# Substitutions at an antibody interface with a DUF6566 protein

The antibody Fv covered a surface of loops, strands and a helix on its target, a DUF6566 domain-containing protein from Burkholderiaceae. Three phenylalanines and an isoleucine lay there among acidic and basic side chains. All structures and binding outcomes were computed predictions, not measurements.

Target: MKTIRYRGYDIQPDCPYFDDIRRWGVRCLIRRSGHDGPQPEPATSQEFFGTEQEAIAAGIECARAMIDGHLDRGTGALVNLERF

Starting design: VH: QVQLVQSGAEVKKPGSSVKVSCKASGGLLDMLRIGWVRQAPGQGLEWVGSVLLKLGTTNYARKFQGRVTITADKSSNIAYMELTSLRFEDTAVYYCARIFSVRYRSRPGVASEFMNVWGQGTTVTVSS VL: QSALTQPPSASGSPGQSVTISCTGTYNDPNLMDYVSWYQQHAGKVPKLMIFEVRERPSGVPDRFSGSKSGNTASLTVSGLQAEDEADYYCSSYDNSLGVNVFGGGTKLTVL

Backbone model:
């Protein structure tokens, strides 16, 4: 799955694979679209899946929830990404 | 490969407390969930509880609720288990283990957990 | 007293197959969906042998196999060898309580 744009952010899947148990961890990297900013902010879940596709889907859901919470609530944390 | 190294053996009096540490190193340390399992002499394995290091979220077996506190230092990848009001029956080897928590999108609300990497164990002896 | 019941012992001769059972007594309708098995030699730490009923981690020989029928999971050790003498524990995750549970353990003796 390639980078996805969502509400002004880029979501890049980055799911690690655990060879000994053949399971995928959940991780996406979030960046502001079109910015040379600081390090990306990770969206993670501590859940594992049997397929990369499942882990990617879970990661995208997690990243979208982080972006929605940031933009819609006005709280929060504004993340490190806003420094630029 | 992740490795788990626990703190050393402890000898404690009844009514006191013990705090055991479990440091994770090597391999991929993202997404750590650490569980605690104990084994009294000649007995089976018994679940104590777990912590998700990133969020500090815990769960405890009902038997230990109120006496156990599991905490984490996510910056150093160390989990801690503290057991209070120690009794003679708490004499055991206490293991930490890395937990994999697997989910299934076709079966929402169903999970599997298993422990593929174990610490060396910490012997806690409660005696007068 | 555990939600997972195992026989306390099992035995077999070298080269034979031995099956160890694990039966759920449960409040969670999915308790037996995904059972794991651990081997523990005397004085050693437990080792994961089977997860998700039948999956082997890398490095576990294929003579260890897992299965499930109804509310009972089974670990089968074929081609029994002396080093298989150990305690074996089944385990599962109780979704309703959010905790793991272990069976009482089975001591496997190689005759």
């Amino acid at each position: 799955m390639k980078t996805i744009r969502y509400r002004g952010y880029d979501i890049q899947p980055d799911c690690p694979y655990f060879d000994d148990i053949r399971r995928w961890g959940v991780r996406c990297l979030i960046r502001r679209s079109g910015h040379d900013g600081p390090q990306p902010e990770p969206a993670t879940s501590q859940e594992f899946f049997g397929t990369e596709q499942e882990a990617i889907a879970a990661g995208i859901e997690c990243a979208r929830a982080m972006i929605d919470g940031h933009l819609d609530r006005g709280t929060g944390a504004l993340v490190n990404l806003e420094r630029f | 490969q992740v490795q788990l190294v626990q703190s050393g053996a402890e000898v404690k009096k009844p009514g006191s407390s013990v705090k055991v540490s479990c440091k994770a190193s090597g391999g991929l340390l993202d997404m750590l969930r650490i569980g605690w399992v104990r084994q009294a002499p000649g007995q089976g394995l018994e679940w104590v509880g777990s912590v998700l290091l990133k969020l500090g979220t815990t769960n405890y077996a009902r038997k230990f609720q109120g006496r156990v506190t599991i905490t984490a230092d996510k910056s150093s990848n160390i989990a801690y288990m503290e057991l209070t009001s120690l009794r003679f029956e708490d004499t055991a080897v206490y293991y930490c283990a890395r937990i994999f928590s697997v989910r299934y999108r076709s079966r929402p609300g169903v999970a599997s957990e298993f422990m593929n990497v174990w610490g060396q164990g910490t012997t806690v002896t409660v005696s007068s | 007293q555990s939600a997972l019941t195992q026989p306390p012992s099992a035995s077999g001769s070298p080269g034979q197959s031995v099956t160890i059972s694990c039966t759920g007594t449960y409040n969670d309708p999915n308790l037996m969906d995904y059972v794991s098995w651990y081997q523990q030699h005397a004085g050693k730490v437990p080792k994961l042998m089977i997860f998700e009923v039948r999956e082997r981690p890398s490095g576990v020989p294929d003579r260890f196999s897992g299965s499930k029928s109804g509310n009972t999971a089974s670990l089968t050790v074929s081609g029994l060898q002396a080093e298989d003498e150990a305690d074996y524990y089944c385990s599962s995750y109780d979704n309703s309580l959010g905790v793991n549970v272990f069976g009482g353990g089975t001591k496997l003796t190689v005759l």

Binder residues carry H: or L: for the heavy or light chain, each numbered sequentially, and target residues have no prefix. Each round modified the current lead, which was replaced only when predicted binding improved.

## The heavy-chain periphery

Round 1 combined H:Leu32Ile in CDR-H1 with H:Tyr104Leu in CDR-H3. The original leucine had no stable contact, and the tyrosine only grazed Phe49 and Glu54. When the pair was modeled, the complex was stabilized, and both were carried forward. Neither new residue held a contact, while H:Leu28 lost its packing on Phe18 and H:Leu52 on Gln46, so the contacts did not explain the gain.

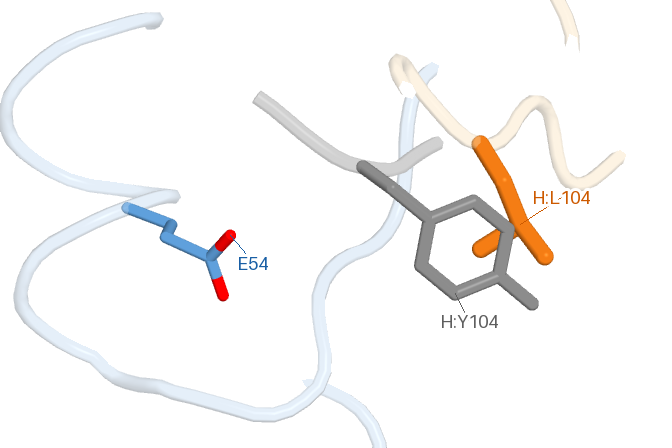
H:Tyr104Leu near Glu54, with the old side chain gray, the new one orange and the target blue. Each close-up shows one of several predicted models, with close polar atoms joined by dashes; the text counts only contacts that most of the models share.

## The light chain and the charged target loop

Round 2 tested L:Pro57Arg in CDR-L2, where proline brushed Asp20. Predicted binding was preserved. Arginine packed against Asp20 and formed a salt bridge, whose benefit may have been offset by the cost of desolvating both charges.

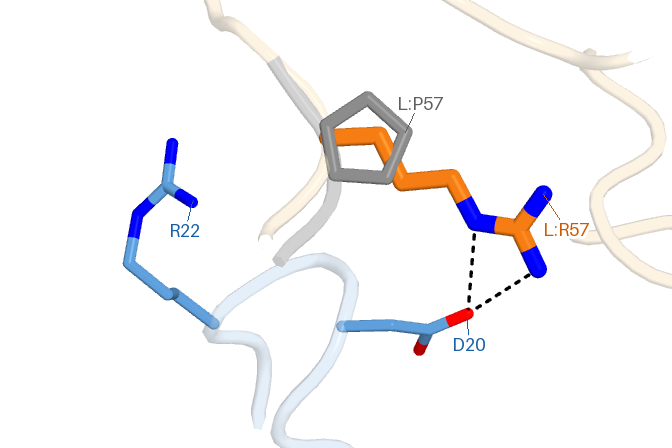
L:Pro57Arg beside Asp20 and Arg22.

Round 3 paired H:Leu28Val with L:Ser58Thr. The leucine rested on Pro16, and the serine met Asp20 through packing and a backbone hydrogen bond. Next to the current lead, the variant was predicted to bind about equally well. Valine reached Pro16 and Arg27, and threonine added hydrogen bonds to Asp19, Asp20 and Arg22. The L:Glu55 salt bridge to Arg22 disappeared, perhaps cancelling these gains.

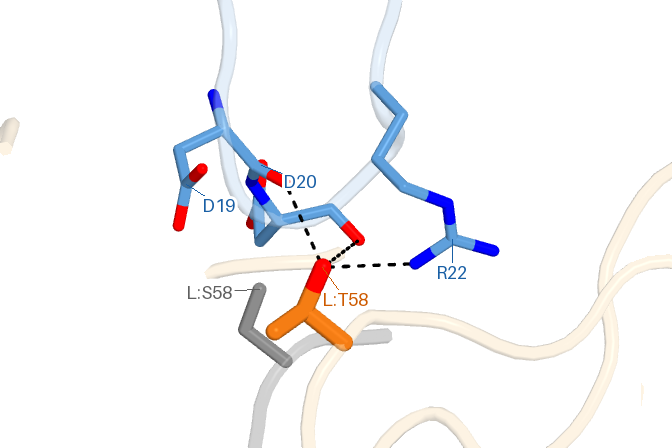
L:Ser58Thr with Asp19, Asp20 and Arg22.

In round 4, L:Glu52Leu replaced a salt-bridge partner of Arg23, and L:Pro57Met replaced the proline near Asp20. With both in place, the modeled binder appeared to match the current lead. Leucine hardly reached Arg23, but L:Glu55 picked up that salt bridge and methionine lay against Asp20, which may have compensated.

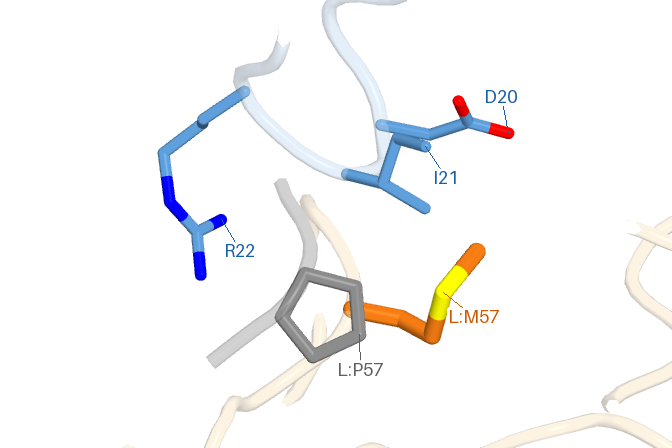
L:Pro57Met near Asp20, Ile21 and Arg22.

Round 5 made L:Tyr34Phe at a CDR-L1 position with no lasting target contact. Introducing it raised predicted affinity, and it joined the current lead. Phenylalanine also stayed clear of the target, so any benefit of removing the hydroxyl was presumably indirect.

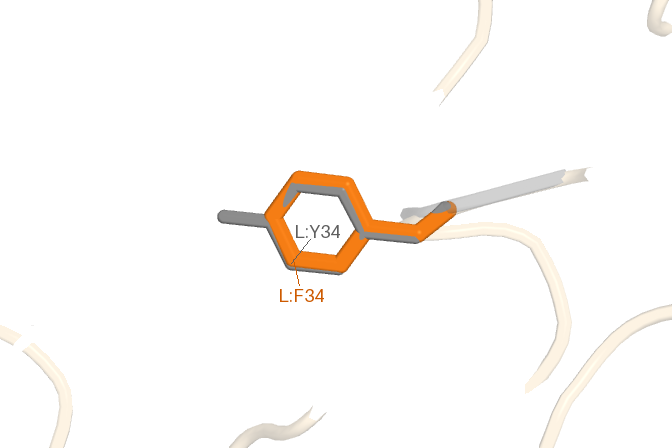
L:Tyr34Phe, with the old binder overlaid on the new pose.

## CDR-H3, CDR-L2 and the hydrophobic patch

Round 6 combined H:Val102Gln and H:Leu104Asn. Valine packed against Arg23 and Phe48, while leucine skimmed Glu54. The modeled complex was destabilized. Glutamine only grazed Gln46, asparagine held no contact, and H:Ser101 and H:Arg103 lost their backbone hydrogen bonds to Phe48. The polar pair probably unsettled the loop's backbone pairing with the target.

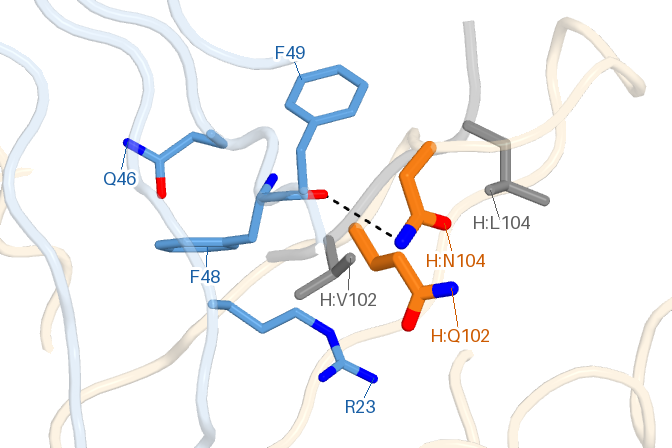
H:Val102Gln and H:Leu104Asn near Arg23, Gln46, Phe48 and Phe49, with the old binder overlaid on the new pose.

Round 7 applied H:Phe100Ser to a ring that contacted Phe18, Ile21 and Phe48. Predicted binding was severely impaired. Serine retained only Phe48, and was likely too small and polar to bridge the three hydrophobic side chains.

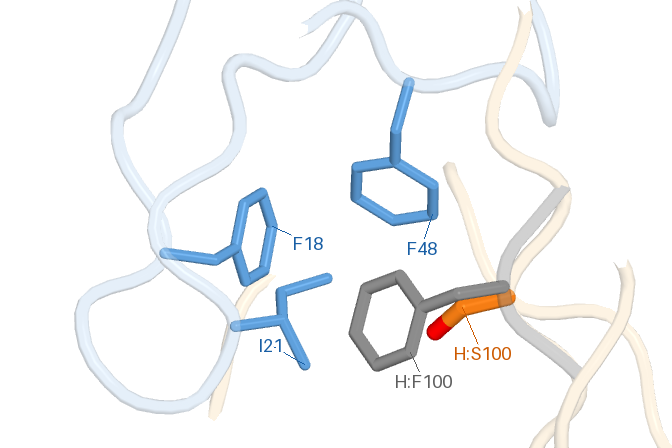
H:Phe100Ser among Phe18, Ile21 and Phe48.

Round 8 tested L:Ser58Asn at the serine bonded to Asp20. The variant was predicted to bind about as well as the current lead. Asparagine kept the backbone bond and added hydrogen bonds to Asp19 and Arg22. As with threonine, the extra bonds may simply have replaced bonds to water.

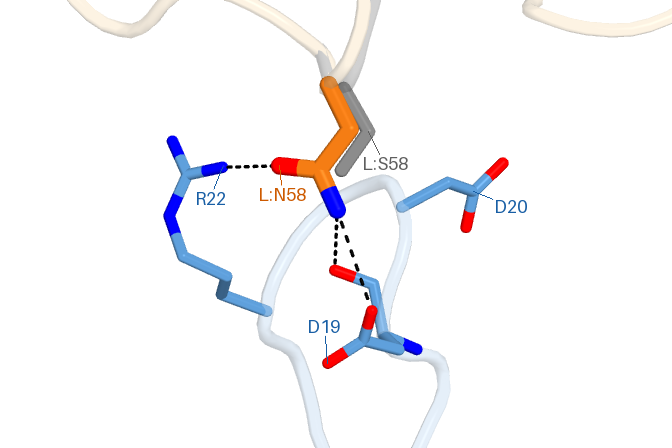
L:Ser58Asn with Asp19, Asp20 and Arg22.

Round 9 paired H:Phe100Leu, on the hydrophobic patch, with H:Arg103Lys, where arginine formed a salt bridge with Glu47, packed against Phe49 and bonded to the Phe48 backbone. With both in place, the modeled binder fell far short of the current lead. Lysine reproduced arginine's contacts, whereas leucine lost Phe18. That suggested the missing ring as the cause, although neither substitution was tested alone.

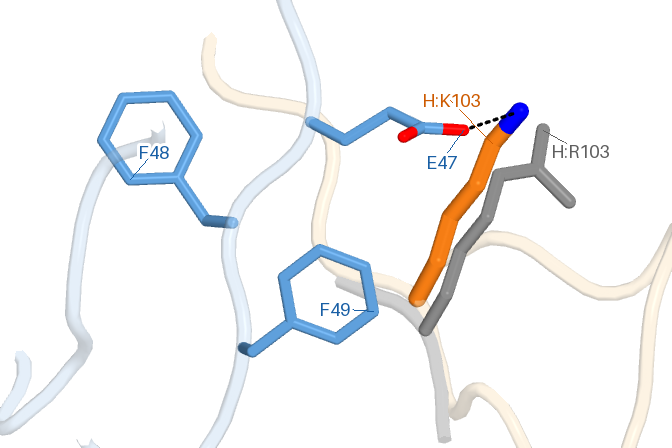
H:Arg103Lys beside Glu47, Phe48 and Phe49.

Round 10 made H:Val102Trp at the valine lying against Arg23 and Phe48. Introducing it lowered predicted affinity. Tryptophan packed against Phe48 and bonded to its backbone, but H:Ser101 lost its own bond there and H:Arg103 lost Glu47. Together with round 6, this suggested that compact, nonpolar valine helped keep its neighbors aligned.

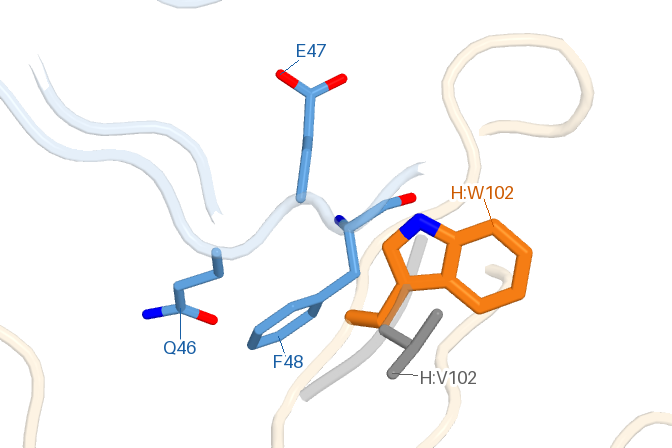
H:Val102Trp near Gln46, Glu47 and Phe48, with the old binder overlaid on the new pose.

## The heavy chain around Gln46 and Pro16

Round 11 combined H:Leu52Ile in CDR-H2 with H:Ser101His. Leucine lightly touched Gln46, and serine shared a backbone hydrogen bond with Phe48. When the pair was modeled, the complex was stabilized, and this variant became the current lead. Isoleucine packed against Gln46, histidine kept the backbone bond, and H:Asp30 and H:Arg33 gained hydrogen bonds to Gln46. A closer fit around that glutamine plausibly explained the gain, which could not be assigned to either substitution.

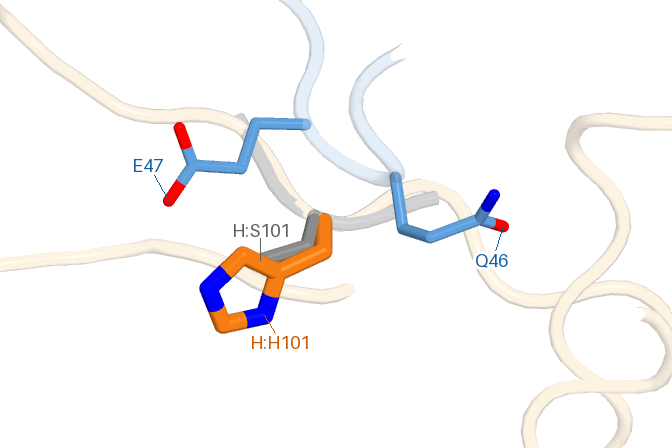
H:Ser101His beside Gln46 and Glu47.

Round 12 tested H:Met31Leu, where methionine contacted Pro16, Phe18 and Phe48. Computed binding was preserved. Leucine kept Phe48 and traded the others for Thr44, apparently an even exchange.

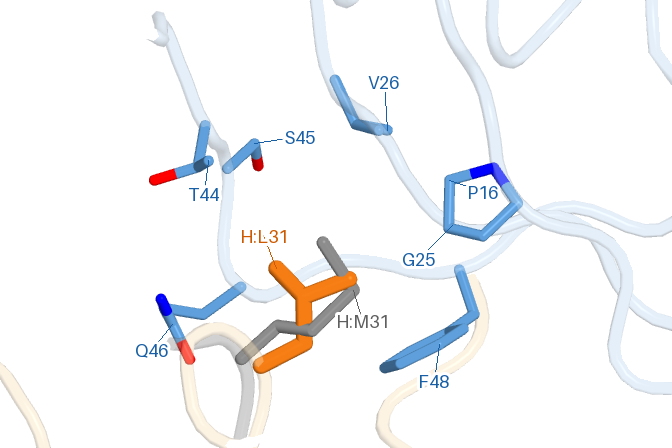
H:Met31Leu with target residues including Pro16, Thr44 and Phe48.

Round 13 applied H:Leu28Asn to the leucine now covering Pro16 and Phe18. Next to the current lead, the variant was expected to bind similarly. Asparagine only brushed Pro16 and Arg27, while H:Met31 gained Gly25, suggesting that the leucine's packing was dispensable.

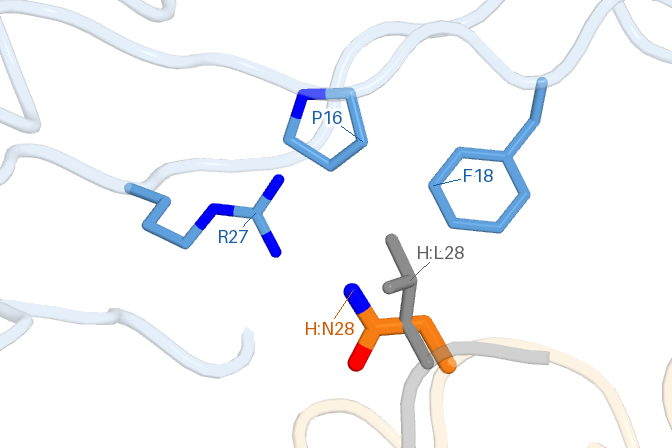
H:Leu28Asn near Pro16, Phe18 and Arg27.

## The surroundings of Ile21 and the outer loops

Round 14 made L:Gly98Lys in CDR-L3, where glycine had no persistent contact. With lysine in place, the modeled binder appeared to match the current lead. The new side chain found no partner either, consistent with a site outside the interface.

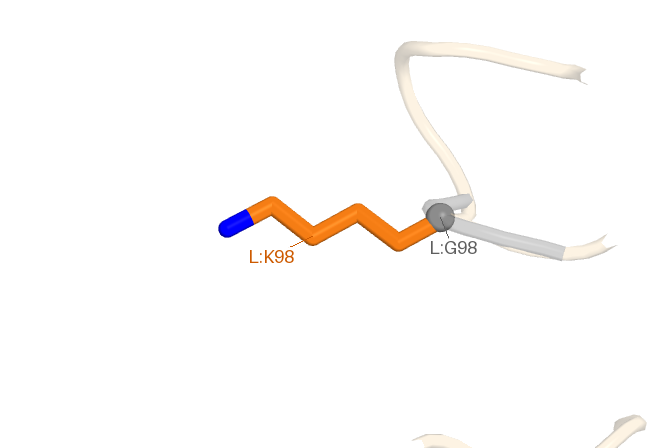
L:Gly98Lys, with no target residue close enough to show.

Round 15 paired H:Leu104Lys with H:Phe114Trp. Leucine grazed Phe49 and Glu54, and phenylalanine rested on Ile21. Introducing the pair sharply lowered predicted affinity. Tryptophan still met Ile21 and lysine held no contact, but the three Gln46 interactions gained in round 11 vanished. The larger ring or the added charge may have shifted the heavy-chain loops.

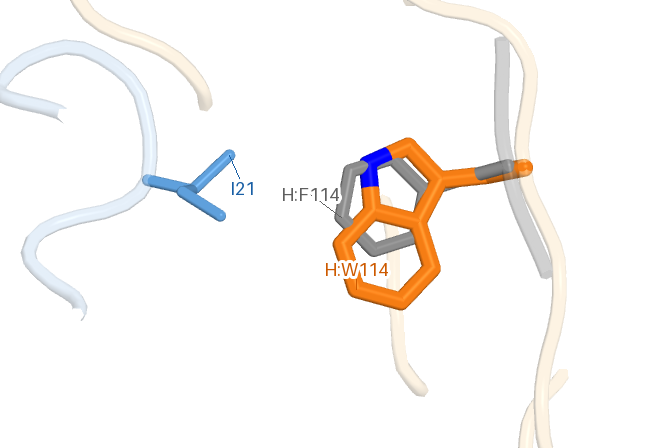
H:Phe114Trp beside Ile21, with the old binder overlaid on the new pose.

Round 16 combined H:Arg103Gln, at the partner of Glu47, with H:Asn116Trp, where asparagine hydrogen-bonded to Asp20. The stability of the modeled complex was essentially unaffected. Glutamine lost Glu47 but kept Phe49 and the Phe48 backbone bond, while tryptophan covered Asp20 and Ile21. Either the salt bridge mattered little or the new packing made up for it.

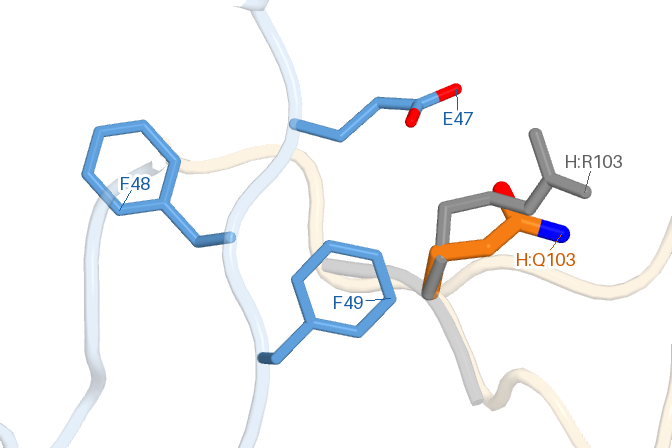
H:Arg103Gln beside Glu47, Phe48 and Phe49.

Round 17 tested the reversion H:Ile32Leu, where isoleucine now skimmed Gln46. Predicted binding was preserved, so isoleucine stayed. Leucine made the same marginal contact. This hinted that H:Tyr104Leu had supplied the gain in round 1, although the background had since changed.

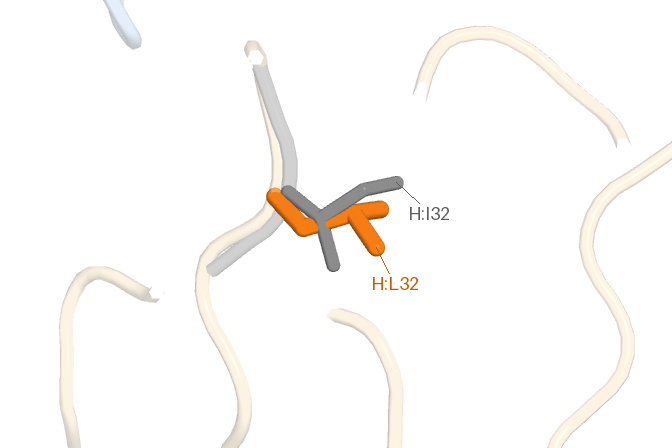
H:Ile32Leu, with no target residue close enough to show.

Round 18 paired H:Leu104Ile with L:Phe51Arg. Leucine lay at the edge of Phe49 and Glu54, and the framework phenylalanine packed against Ile21 and Arg23. The variant was predicted to bind far worse than the current lead. Isoleucine kept the faint contacts. Arginine still met Ile21 and bonded to its backbone, but brought positive charge close to Arg22 and Arg23. Hydrogen bonds from L:Arg56 to Arg22, L:Ser58 to Asp20 and H:Lys54 to Thr44 were lost. Repulsion was the likeliest cause, though it was not isolated.

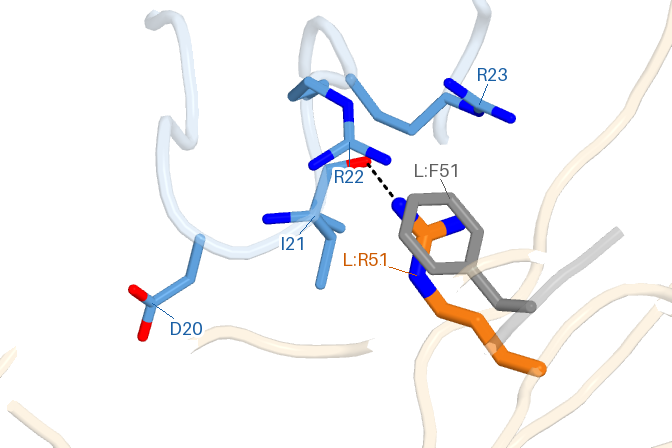
L:Phe51Arg with Asp20, Ile21, Arg22 and Arg23.

## The whole interface

The best design came from round 11 and carried H:Leu32Ile, H:Leu52Ile, H:Ser101His, H:Tyr104Leu and L:Tyr34Phe. It was predicted to bind far better than the start, with a confidently modeled interface.

Final design: VH: QVQLVQSGAEVKKPGSSVKVSCKASGGLLDMIRIGWVRQAPGQGLEWVGSVILKLGTTNYARKFQGRVTITADKSSNIAYMELTSLRFEDTAVYYCARIFHVRLRSRPGVASEFMNVWGQGTTVTVSS VL: QSALTQPPSASGSPGQSVTISCTGTYNDPNLMDFVSWYQQHAGKVPKLMIFEVRERPSGVPDRFSGSKSGNTASLTVSGLQAEDEADYYCSSYDNSLGVNVFGGGTKLTVL

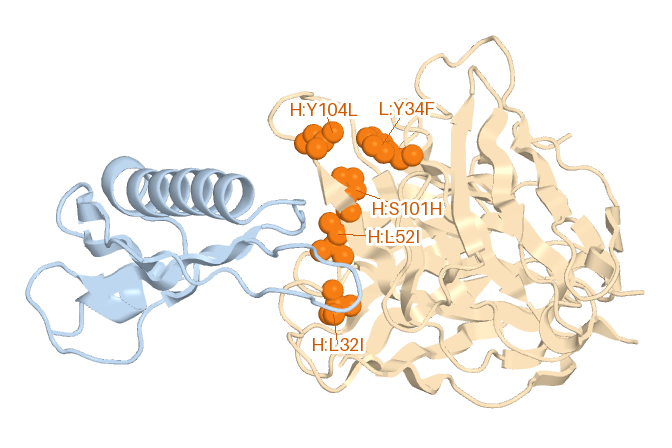
The final complex, with the target pale blue, the binder pale orange and substituted side chains as orange spheres.

The predictions favored an aromatic ring at H:100 spanning Phe18, Ile21 and Phe48, and a compact nonpolar residue at H:102, flanked by backbone hydrogen bonds to Phe48. They also favored H:Ile52 and H:His101 together, with packing and hydrogen bonds around Gln46. H:Leu104 and L:Phe34 accompanied gains that the contacts did not explain.

Keeping phenylalanine against Ile21 at H:114 and L:51 was favored, although both were changed only alongside H:104. The changes to avoid were a smaller residue at H:100, a bulky or polar one at H:102, and probably tryptophan at H:114 or positive charge beside Arg22 and Arg23. H:28, H:31 and L:98 tolerated the substitutions tried, and extra polar contacts from L:57 or L:58 brought no predicted advantage.